# Nanobody substitutions against a Loigolactobacillus hydrolysis protein

Target, 5-bromo-4-chloroindolyl phosphate hydrolysis protein from Loigolactobacillus bifermentans: MALVLGLLLHYYLKRKQPVDETVPTASPERLAHYRSLGMSNADIRFFRSTMQTAAQQIEQLETNMAAAPKLKAIELHDEPVQVSQATFKALVQTPQKLTVAADFLYRHLPRLVQLSQDYLAISQHTVKDKDTYTVLSESAALITELAQTLKADYQQVVADDQADLAVNMQLAREELAKANAEKEPSDNDRN

Starting nanobody, numbered sequentially: QVKLEESGGGLVQAGGSLRLSCAASGSLINIDSIGWFRQAPGKEREFVADINLINGNTYYADSVKGRFTIYRDNYKNTVYLQMNSLKPEDTAVYYCNAKHLFKSGGYWGQGTQVTVSS

The two are predicted to dock like this:
């Protein structure tokens, strides 16, 4: 009697807590989205790990770009933090684009984080000679080139959206041209 | 780490309006949505409204549709809940909640009291 009741209570408590053992790695709405895209649990785990690393790198980049006047100027002009955040957001919405974003995720973003960290470390030396300022100037130029490369990465990730808009714009122009041609008697003279 | 701070609660007469603010400190890159829940004395906490930070979509409980509007200010990392045509049944503590993109949990504010007198 007591052992059976203890087992039933244990089962009831586990059943009442199945959410803890099956707690999703993301919000229920987000997980439903990923599953509707055909992602397996392994796909979701890989995506989550990849994007968590990218989020940490973007947070570090934001800190780095705000920490020196030259880097602030690069952020104001080329916006590598904002571009990285937009790319991240596009990937969260459409995980299938991870393969298109491989250079961003594994090469360009990590490199920019490292270069900005190295820039900051050198820029804070108490004594700087001509060679030091030369290295800082060259590093800032590379940081600028990588920031521009991040723009290309973003454009690659959103290319399908732009292509879809271009097609829809062309269809809309064609519909407007047909409507205007039907209103104007002289359109038949162009032949 | 994200920290949430609510403000804008208070006492208002039925038919009146209030605007709640949820100020987020820290990075929002890992945050899927920010929204509001409320809890009246002796009742369970219930969903009020939510705005998704990824796609901008808004969601409302049926009891507040048409009266409440949720929106964000990207520059201040702040989410607002405009509450119009308030009713005594809207009286509750309102909690800001931020849902994590990749974890089942999230972050909660301390709550702000809204009291609607008849």
């Amino acid at each position: 009697m007591a052992l059976v009741l203890g087992l039933l209570l244990h089962y009831y408590l586990k059943r009442k807590q199945p959410v803890d053992e099956t707690v999703p790695t993301a919000s229920p709405e987000r997980l439903a989205h990923y599953r509707s895209l055909g992602m397996s649990n392994a796909d979701i785990r890989f995506f989550r790990s990849t994007m968590q690393t990218a989020a940490q790198q973007i947070e570090q980049l934001e800190t780095n770009m705000a920490a020196a006047p030259k880097l602030k100027a690069i952020e104001l002009h080329d916006e590598p933090v904002q571009v990285s955040q937009a790319t991240f957001k596009a990937l969260v919405q459409t995980p299938q684009k991870l393969t298109v974003a491989a250079d961003f995720l594994y090469r360009h973003l990590p490199r920019l984080v490292q270069l900005s960290q190295d820039y900051l470390a050198i820029s804070q030396h108490t004594v700087k000679d001509k060679d030091t300022y030369t290295v800082l100037s060259e590093s800032a130029a590379l940081i600028t080139e990588l920031a521009q490369t991040l723009k290309a990465d973003y454009q690659q990730v959103v290319a399908d959206d732009q292509a879809d808009l271009a097609v829809n714009m062309q269809l809309a122009r064609e519909e407007l041209a047909k409507a205007n041609a039907e209103k104007e008697p002289s359109d038949n003279d162009r032949n | 780490q994200v920290k949430l701070e609510e403000s804008g609660g208070g006492l208002v007469q039925a038919g009146g309006s209030l605007r709640l603010s949820c100020a987020a400190s820290g990075s929002l890159i890992n945050i899927d949505s920010i929204g509001w829940f409320r809890q009246a004395p002796g009742k369970e906490r219930e969903f009020v409204a939510d705005i998704n930070l990824i796609n901008g979509n808004t969601y409302y409980a049926d009891s507040v549709k048409g009266r409440f509007t949720i929106y964000r200010d990207n520059y201040k990392n702040t989410v607002y809940l405009q509450m119009n045509s308030l009713k005594p049944e809207d009286t509750a503590v309102y909690y800001c909640n931020a849902k994590h993109l990749f974890k089942s949990g999230g972050y909660w504010g301390q709550g702000t009291q809204v009291t609607v007198s008849s």

All structures and binding effects here are computed estimates that only experiments could confirm.

Variant 1. D32Q and K103H were made in the starting nanobody. D32 in CDR1 had formed a salt bridge with target R30, and K103 in CDR3 a backbone-to-backbone hydrogen bond with target T25. Predicted binding was greatly reduced, and the variant could not be placed reliably on the target. Histidine keeps the same backbone groups, so the lost charge pair with R30 seemed the likelier cause, though neither substitution was tested alone.

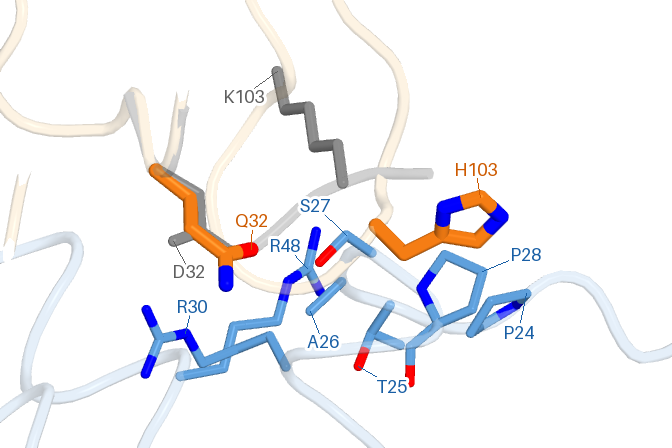
D32Q and K103H overlaid on the parent's pose near target T25, R30 and R48, with old side chains gray, new ones orange and target residues blue. Dashes in these pictures mark polar contacts in a single prediction; only those that persist from model to model count as bonds in the text.

Variant 2. D32A removed the carboxylate that paired with target R30, while L101Y replaced a CDR3 leucine resting against target F88 and V92. Together they sharply reduced predicted binding and left no dependable pose. Alanine cannot form the salt bridge, and tyrosine may have been too bulky for the leucine's place.

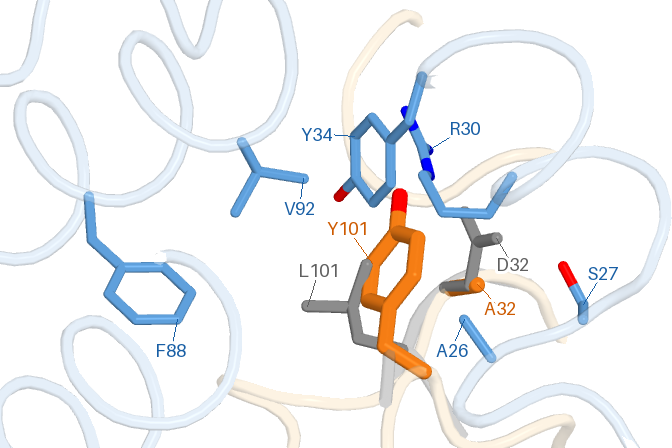
D32A and L101Y overlaid on the parent's pose, with target R30, Y34, F88 and V92.

Variant 3. F102Q and S104L both fell in CDR3. The F102 ring had lain against target R48, M51 and F88, whereas S104 only grazed target T25 and A26. Predicted binding was much reduced, with no clear binding arrangement. Polar glutamine was probably a poor stand-in for a ring on that largely nonpolar surface, although the added leucine may have contributed.

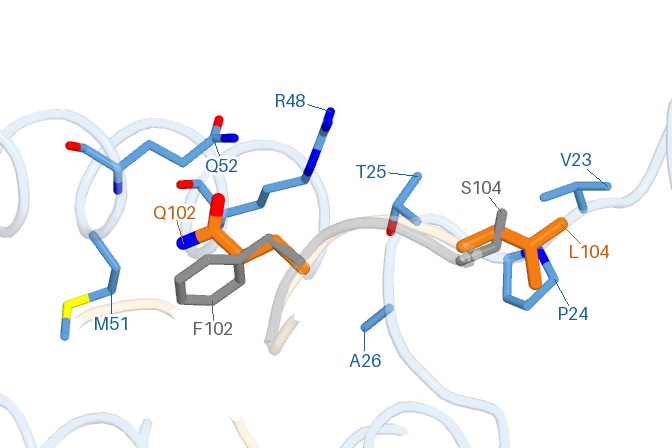
F102Q and S104L overlaid on the parent's pose, with target T25, A26, R48 and M51.

Variant 4. H100D changed a CDR3 histidine that had only brushed target S27. Predicted binding improved, and this variant became the parent. The aspartate made the same marginal contact, and binder K103 lost its backbone hydrogen bond to target T25, so the contacts did not explain the gain. A negative charge may have suited a site containing target R30 and R48.

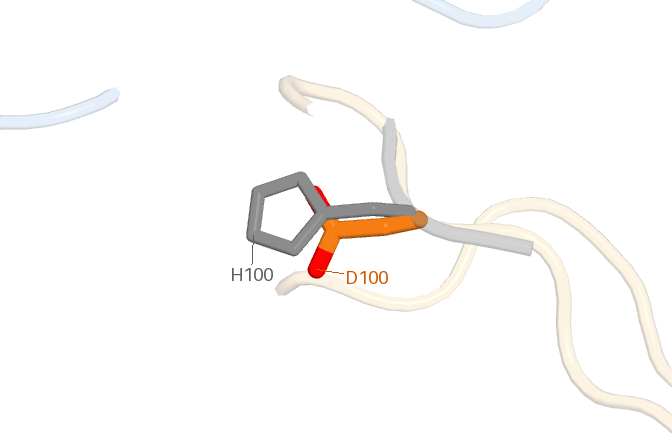
H100D, with no target residue near enough to be shown.

Variant 5. L101T and F102H altered neighboring CDR3 residues. In the parent, L101 sat against target R30, F88 and V92. F102 contacted target R48, M51, Q52 and F88, and its backbone hydrogen-bonded to R48. The pair greatly reduced predicted binding, and no reliable complex emerged. Both replacements were smaller and more polar, and probably covered the target's hydrophobic patch less well.

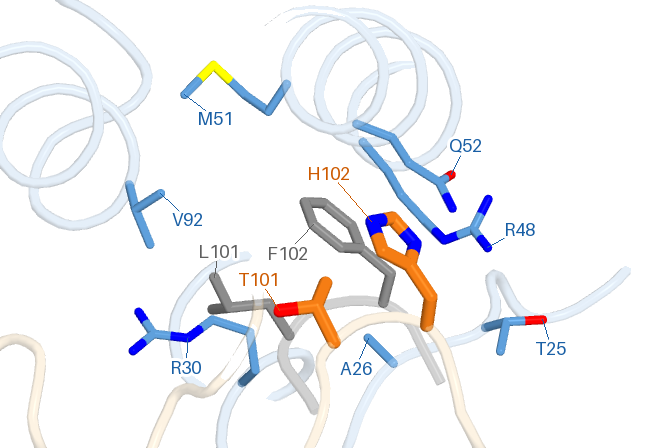
L101T and F102H overlaid on the parent's pose, with target R30, R48, M51, Q52 and V92.

Variant 6. L53Y and Y59R were made in CDR2, where L53 had lightly touched target K89 and Y59 had no consistent target contact. With both, predicted binding improved, and they were carried forward. The Y53 backbone hydrogen-bonded to K89, and R59 just reached target E29. The tyrosine may have steadied the loop, and the arginine offered a complementary charge to E29, but their contributions were not separated.

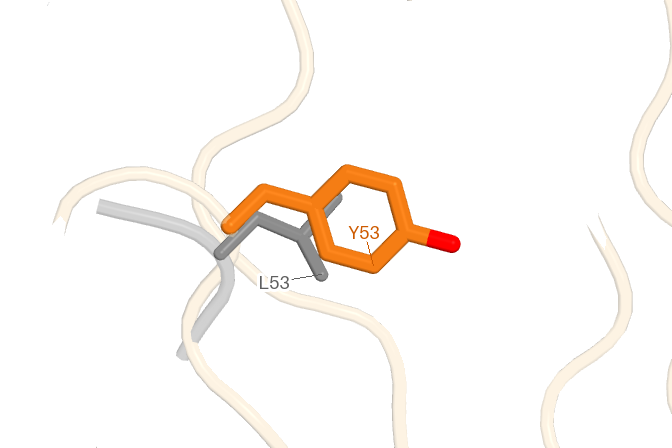
L53Y, with no target residue within drawing range.

Variant 7. I29P, Y53T, F102I and S104L spanned all three CDRs. I29 had nestled against target A55, E59, Q85 and F88, and the Y53 backbone had bonded to target K89. F102 had contacted target R48, M51 and Q52, while S104 skimmed target T25 through P28. A large reduction in predicted binding followed, without a trustworthy pose. Proline may have distorted CDR1, and isoleucine lacks the flat face of phenylalanine, but no single substitution could be blamed.

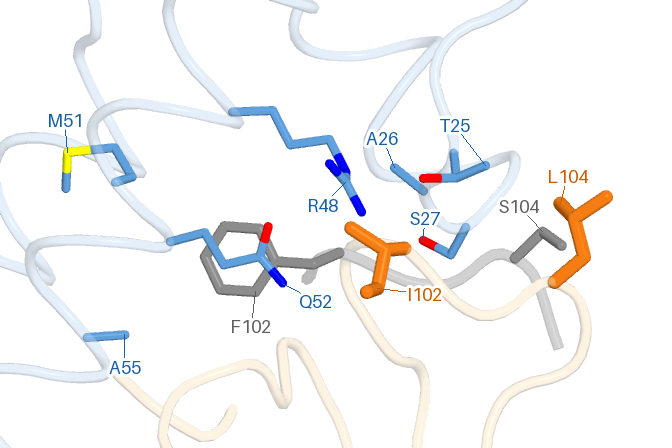
F102I and S104L overlaid on the parent's pose, with target T25, A26, R48, M51, Q52 and A55.

Variant 8. N52D put a negative charge on a CDR2 residue at the fringe of target R30. Predicted binding was essentially unchanged, so the parent was retained. D52 did form a salt bridge with R30, binder D32 and I54 settled against that arginine, and D32 hydrogen-bonded to target S27. The cost of stripping water from another carboxylate may have offset these additions.

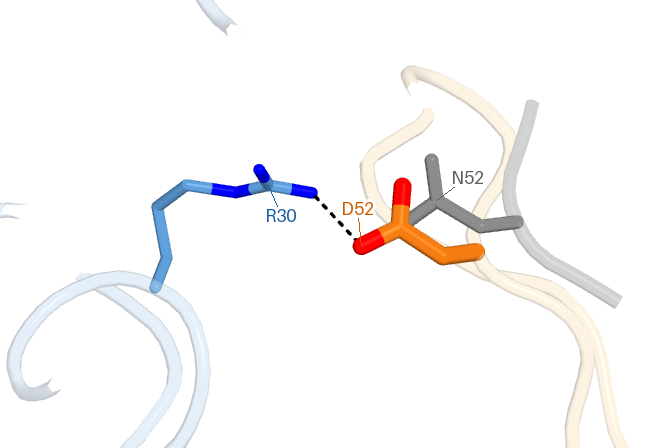
N52D beside target R30.

Variant 9. K103L replaced a CDR3 lysine that made only glancing contact with target T25, A26 and S27. This reduced predicted binding. The leucine grazed the same residues and target R48 without fitting closely against any. The contacts gave no clear reason, but this partly exposed position may have suited a flexible, charged side chain better than a hydrophobic one.

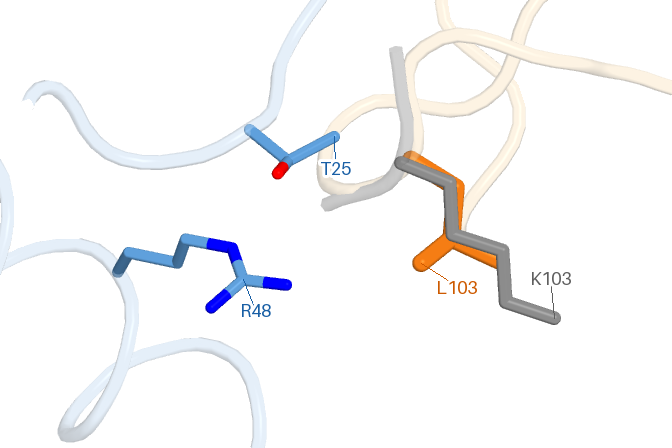
K103L near target T25 and R48.

Variant 10. I29S and S33Y were combined in CDR1. I29 had lain against target A55, E59, Q85 and F88, while S33 had no lasting target contact. Predicted binding was strongly reduced, and the nanobody's placement became uncertain. Serine probably left the isoleucine's hydrophobic space unfilled, though the large tyrosine could also have disturbed the loop.

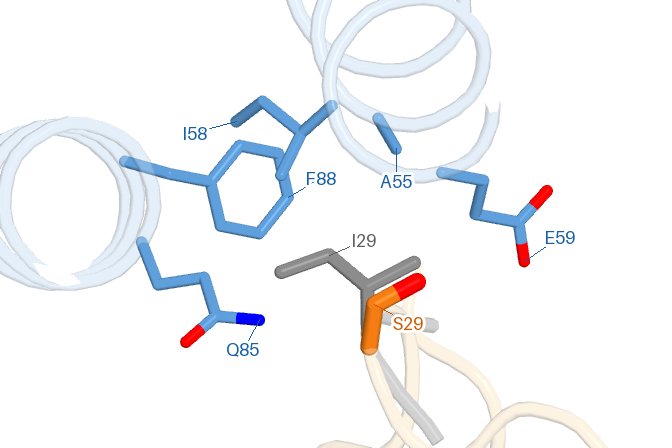
I29S overlaid on the parent's pose, with target A55, I58, E59, Q85 and F88.

Variant 11. L101F exchanged the leucine lodged against target R30, F88 and V92 for an aromatic residue. That substitution alone greatly reduced predicted binding and yielded no reliable pose. Hydrophobicity was therefore not enough here. With tyrosine and threonine also appearing in poorly scoring variants, the position seemed to need leucine's size and shape.

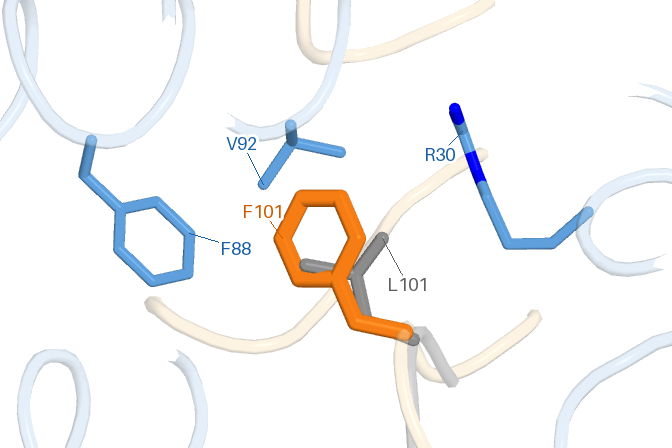
L101F overlaid on the parent's pose, with target R30, F88 and V92.

Variant 12. N30S shortened a CDR1 residue that had brushed target A55 and E59. Predicted binding was improved, making this the new parent. S30 had no consistent target contact. Binder I29 gained contact with target I58 but left target E59, and binder S27 lost its hydrogen bond to E59. The smaller residue may have let I29 seat more comfortably, although this exchange of contacts was not a clear explanation.

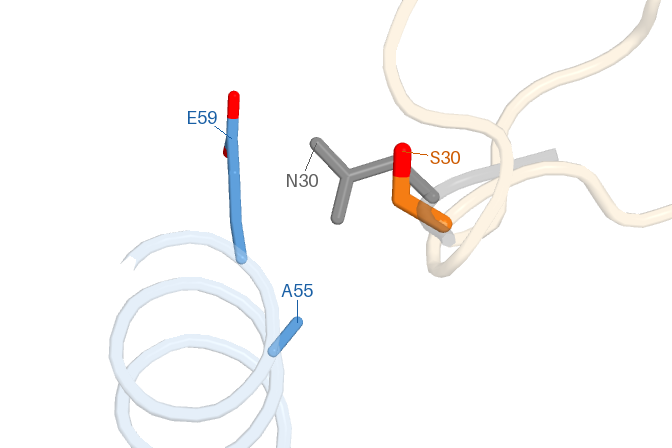
N30S near target A55 and E59.

Variant 13. Y53R and N55R added positive charge to CDR2, where Y53 had been in slight contact with target K89 and N55 with target Q93. The result was greatly reduced predicted binding. R53 lay close to the like-charged K89, and R55 still only grazed Q93. The binder's L101 backbone gained a hydrogen bond to target R48, but R59 lost a salt bridge it had by then formed with target E29, and F102 left target A55. Repulsion from K89 was a plausible cause, though R55 may have shared responsibility.

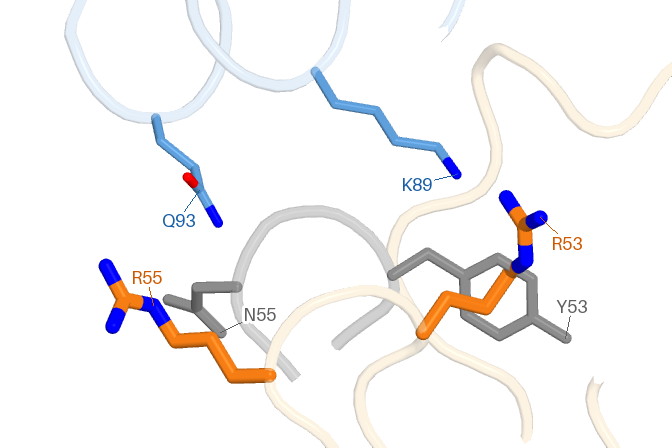
Y53R and N55R with target K89 and Q93.

Variant 14. I29D, D100T, L101E and S104N were introduced together. I29 had contacted target A55, I58, Q85 and F88, and L101 target R30, F88 and V92. D100 had been marginally in touch with target S27, and S104 with target T25 and A26. Predicted binding was heavily reduced. The nanobody adopted a different pose, in which E101 formed salt bridges with target R30 and R48 and a hydrogen bond with target Y34. The D29 backbone bonded to R30, while T100 and N104 made no steady contact. The new polar interactions apparently could not replace the hydrophobic fit around F88.

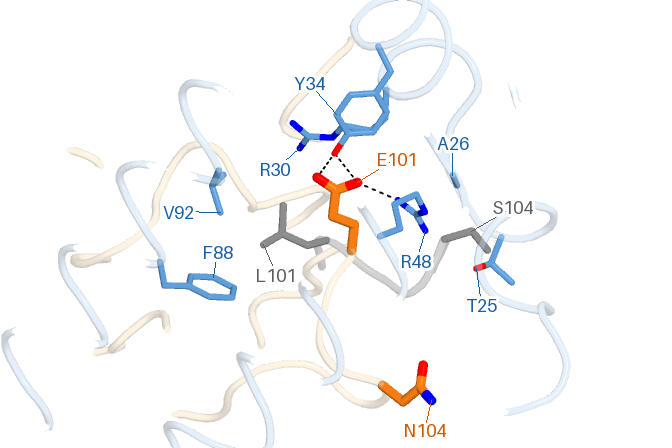
L101E and S104N with target T25, A26, R30, Y34, R48, F88 and V92.

Variant 15. S27A, N52D, S104P and G105E touched all three CDRs. Binder S27 had rested on target E59, N52 had grazed target R30, and S104 had skimmed target T25 and A26. G105 had no regular target contact. The combination improved predicted binding and was kept. The pose shifted, with P104 lying against target P24 and T25 and D52 forming a salt bridge with R30. A27 only brushed E59, as E105 did A26. Binder D32 closed onto target S27 and R30, and I54 onto R30, while I29 left target I58. Proline may have stiffened CDR3 while adding contact, but it was not tested alone, and N52D by itself had been neutral.

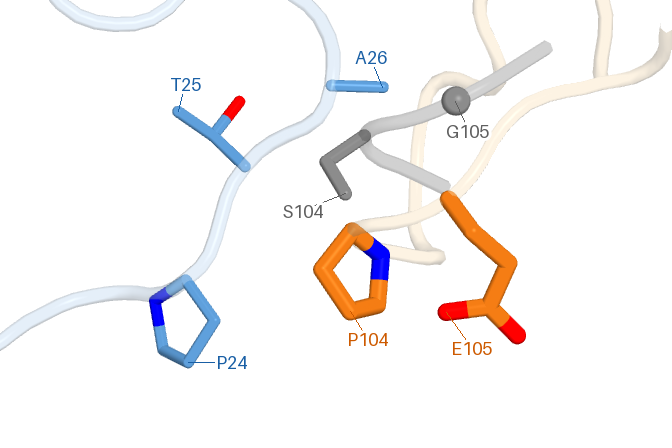
S104P and G105E with target P24, T25 and A26.

Variant 15 was the best design overall, with a confidently modelled interface and predicted binding greatly improved over the start. It carried S27A, N30S, N52D, L53Y, Y59R, H100D, S104P and G105E.

Final nanobody: QVKLEESGGGLVQAGGSLRLSCAASGALISIDSIGWFRQAPGKEREFVADIDYINGNTRYADSVKGRFTIYRDNYKNTVYLQMNSLKPEDTAVYYCNAKDLFKPEGYWGQGTQVTVSS

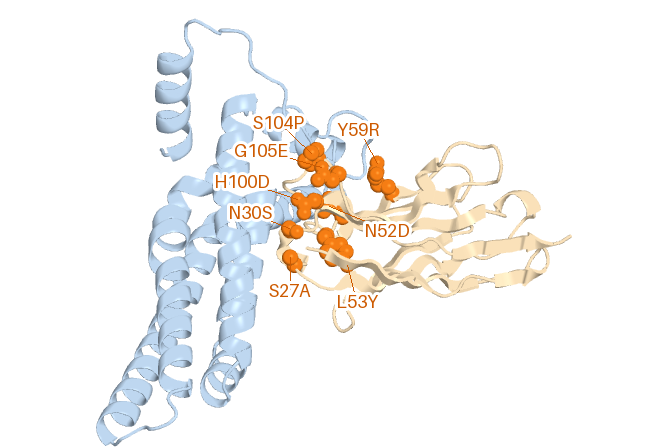
The final complex, with the target pale blue, the nanobody pale orange and side chains that differ from the start as orange spheres.

The predictions favor a binder that covers the helical surface around target F88 with closely fitted hydrophobic side chains. These were I29 against target A55 and F88, L101 against F88 and V92, and F102 against R48, M51, Q52, A55 and F88, with I54 adding contact at R30, V92 and Q93. The evidence was most direct for leucine at 101, since I29 and F102 were only changed in combinations and I54 was never varied.

Around that core, the predictions favor complementary charges: aspartate at binder 32, optionally joined by one at 52, for target R30, and K99 and R59 for target E29. They also favor aspartate at 100, serine at 30 and lysine over leucine at 103. Tyrosine at 53 and proline at 104 had support only as parts of improved combinations.

The computed results argue against aromatic or polar replacements at binder 101, polar ones at 29 or 102, loss of the charge at 32, and more positive charge near target K89, which binder framework R72 already approached. New salt bridges did not by themselves ensure better predicted binding, and every improved variant kept the hydrophobic core residues.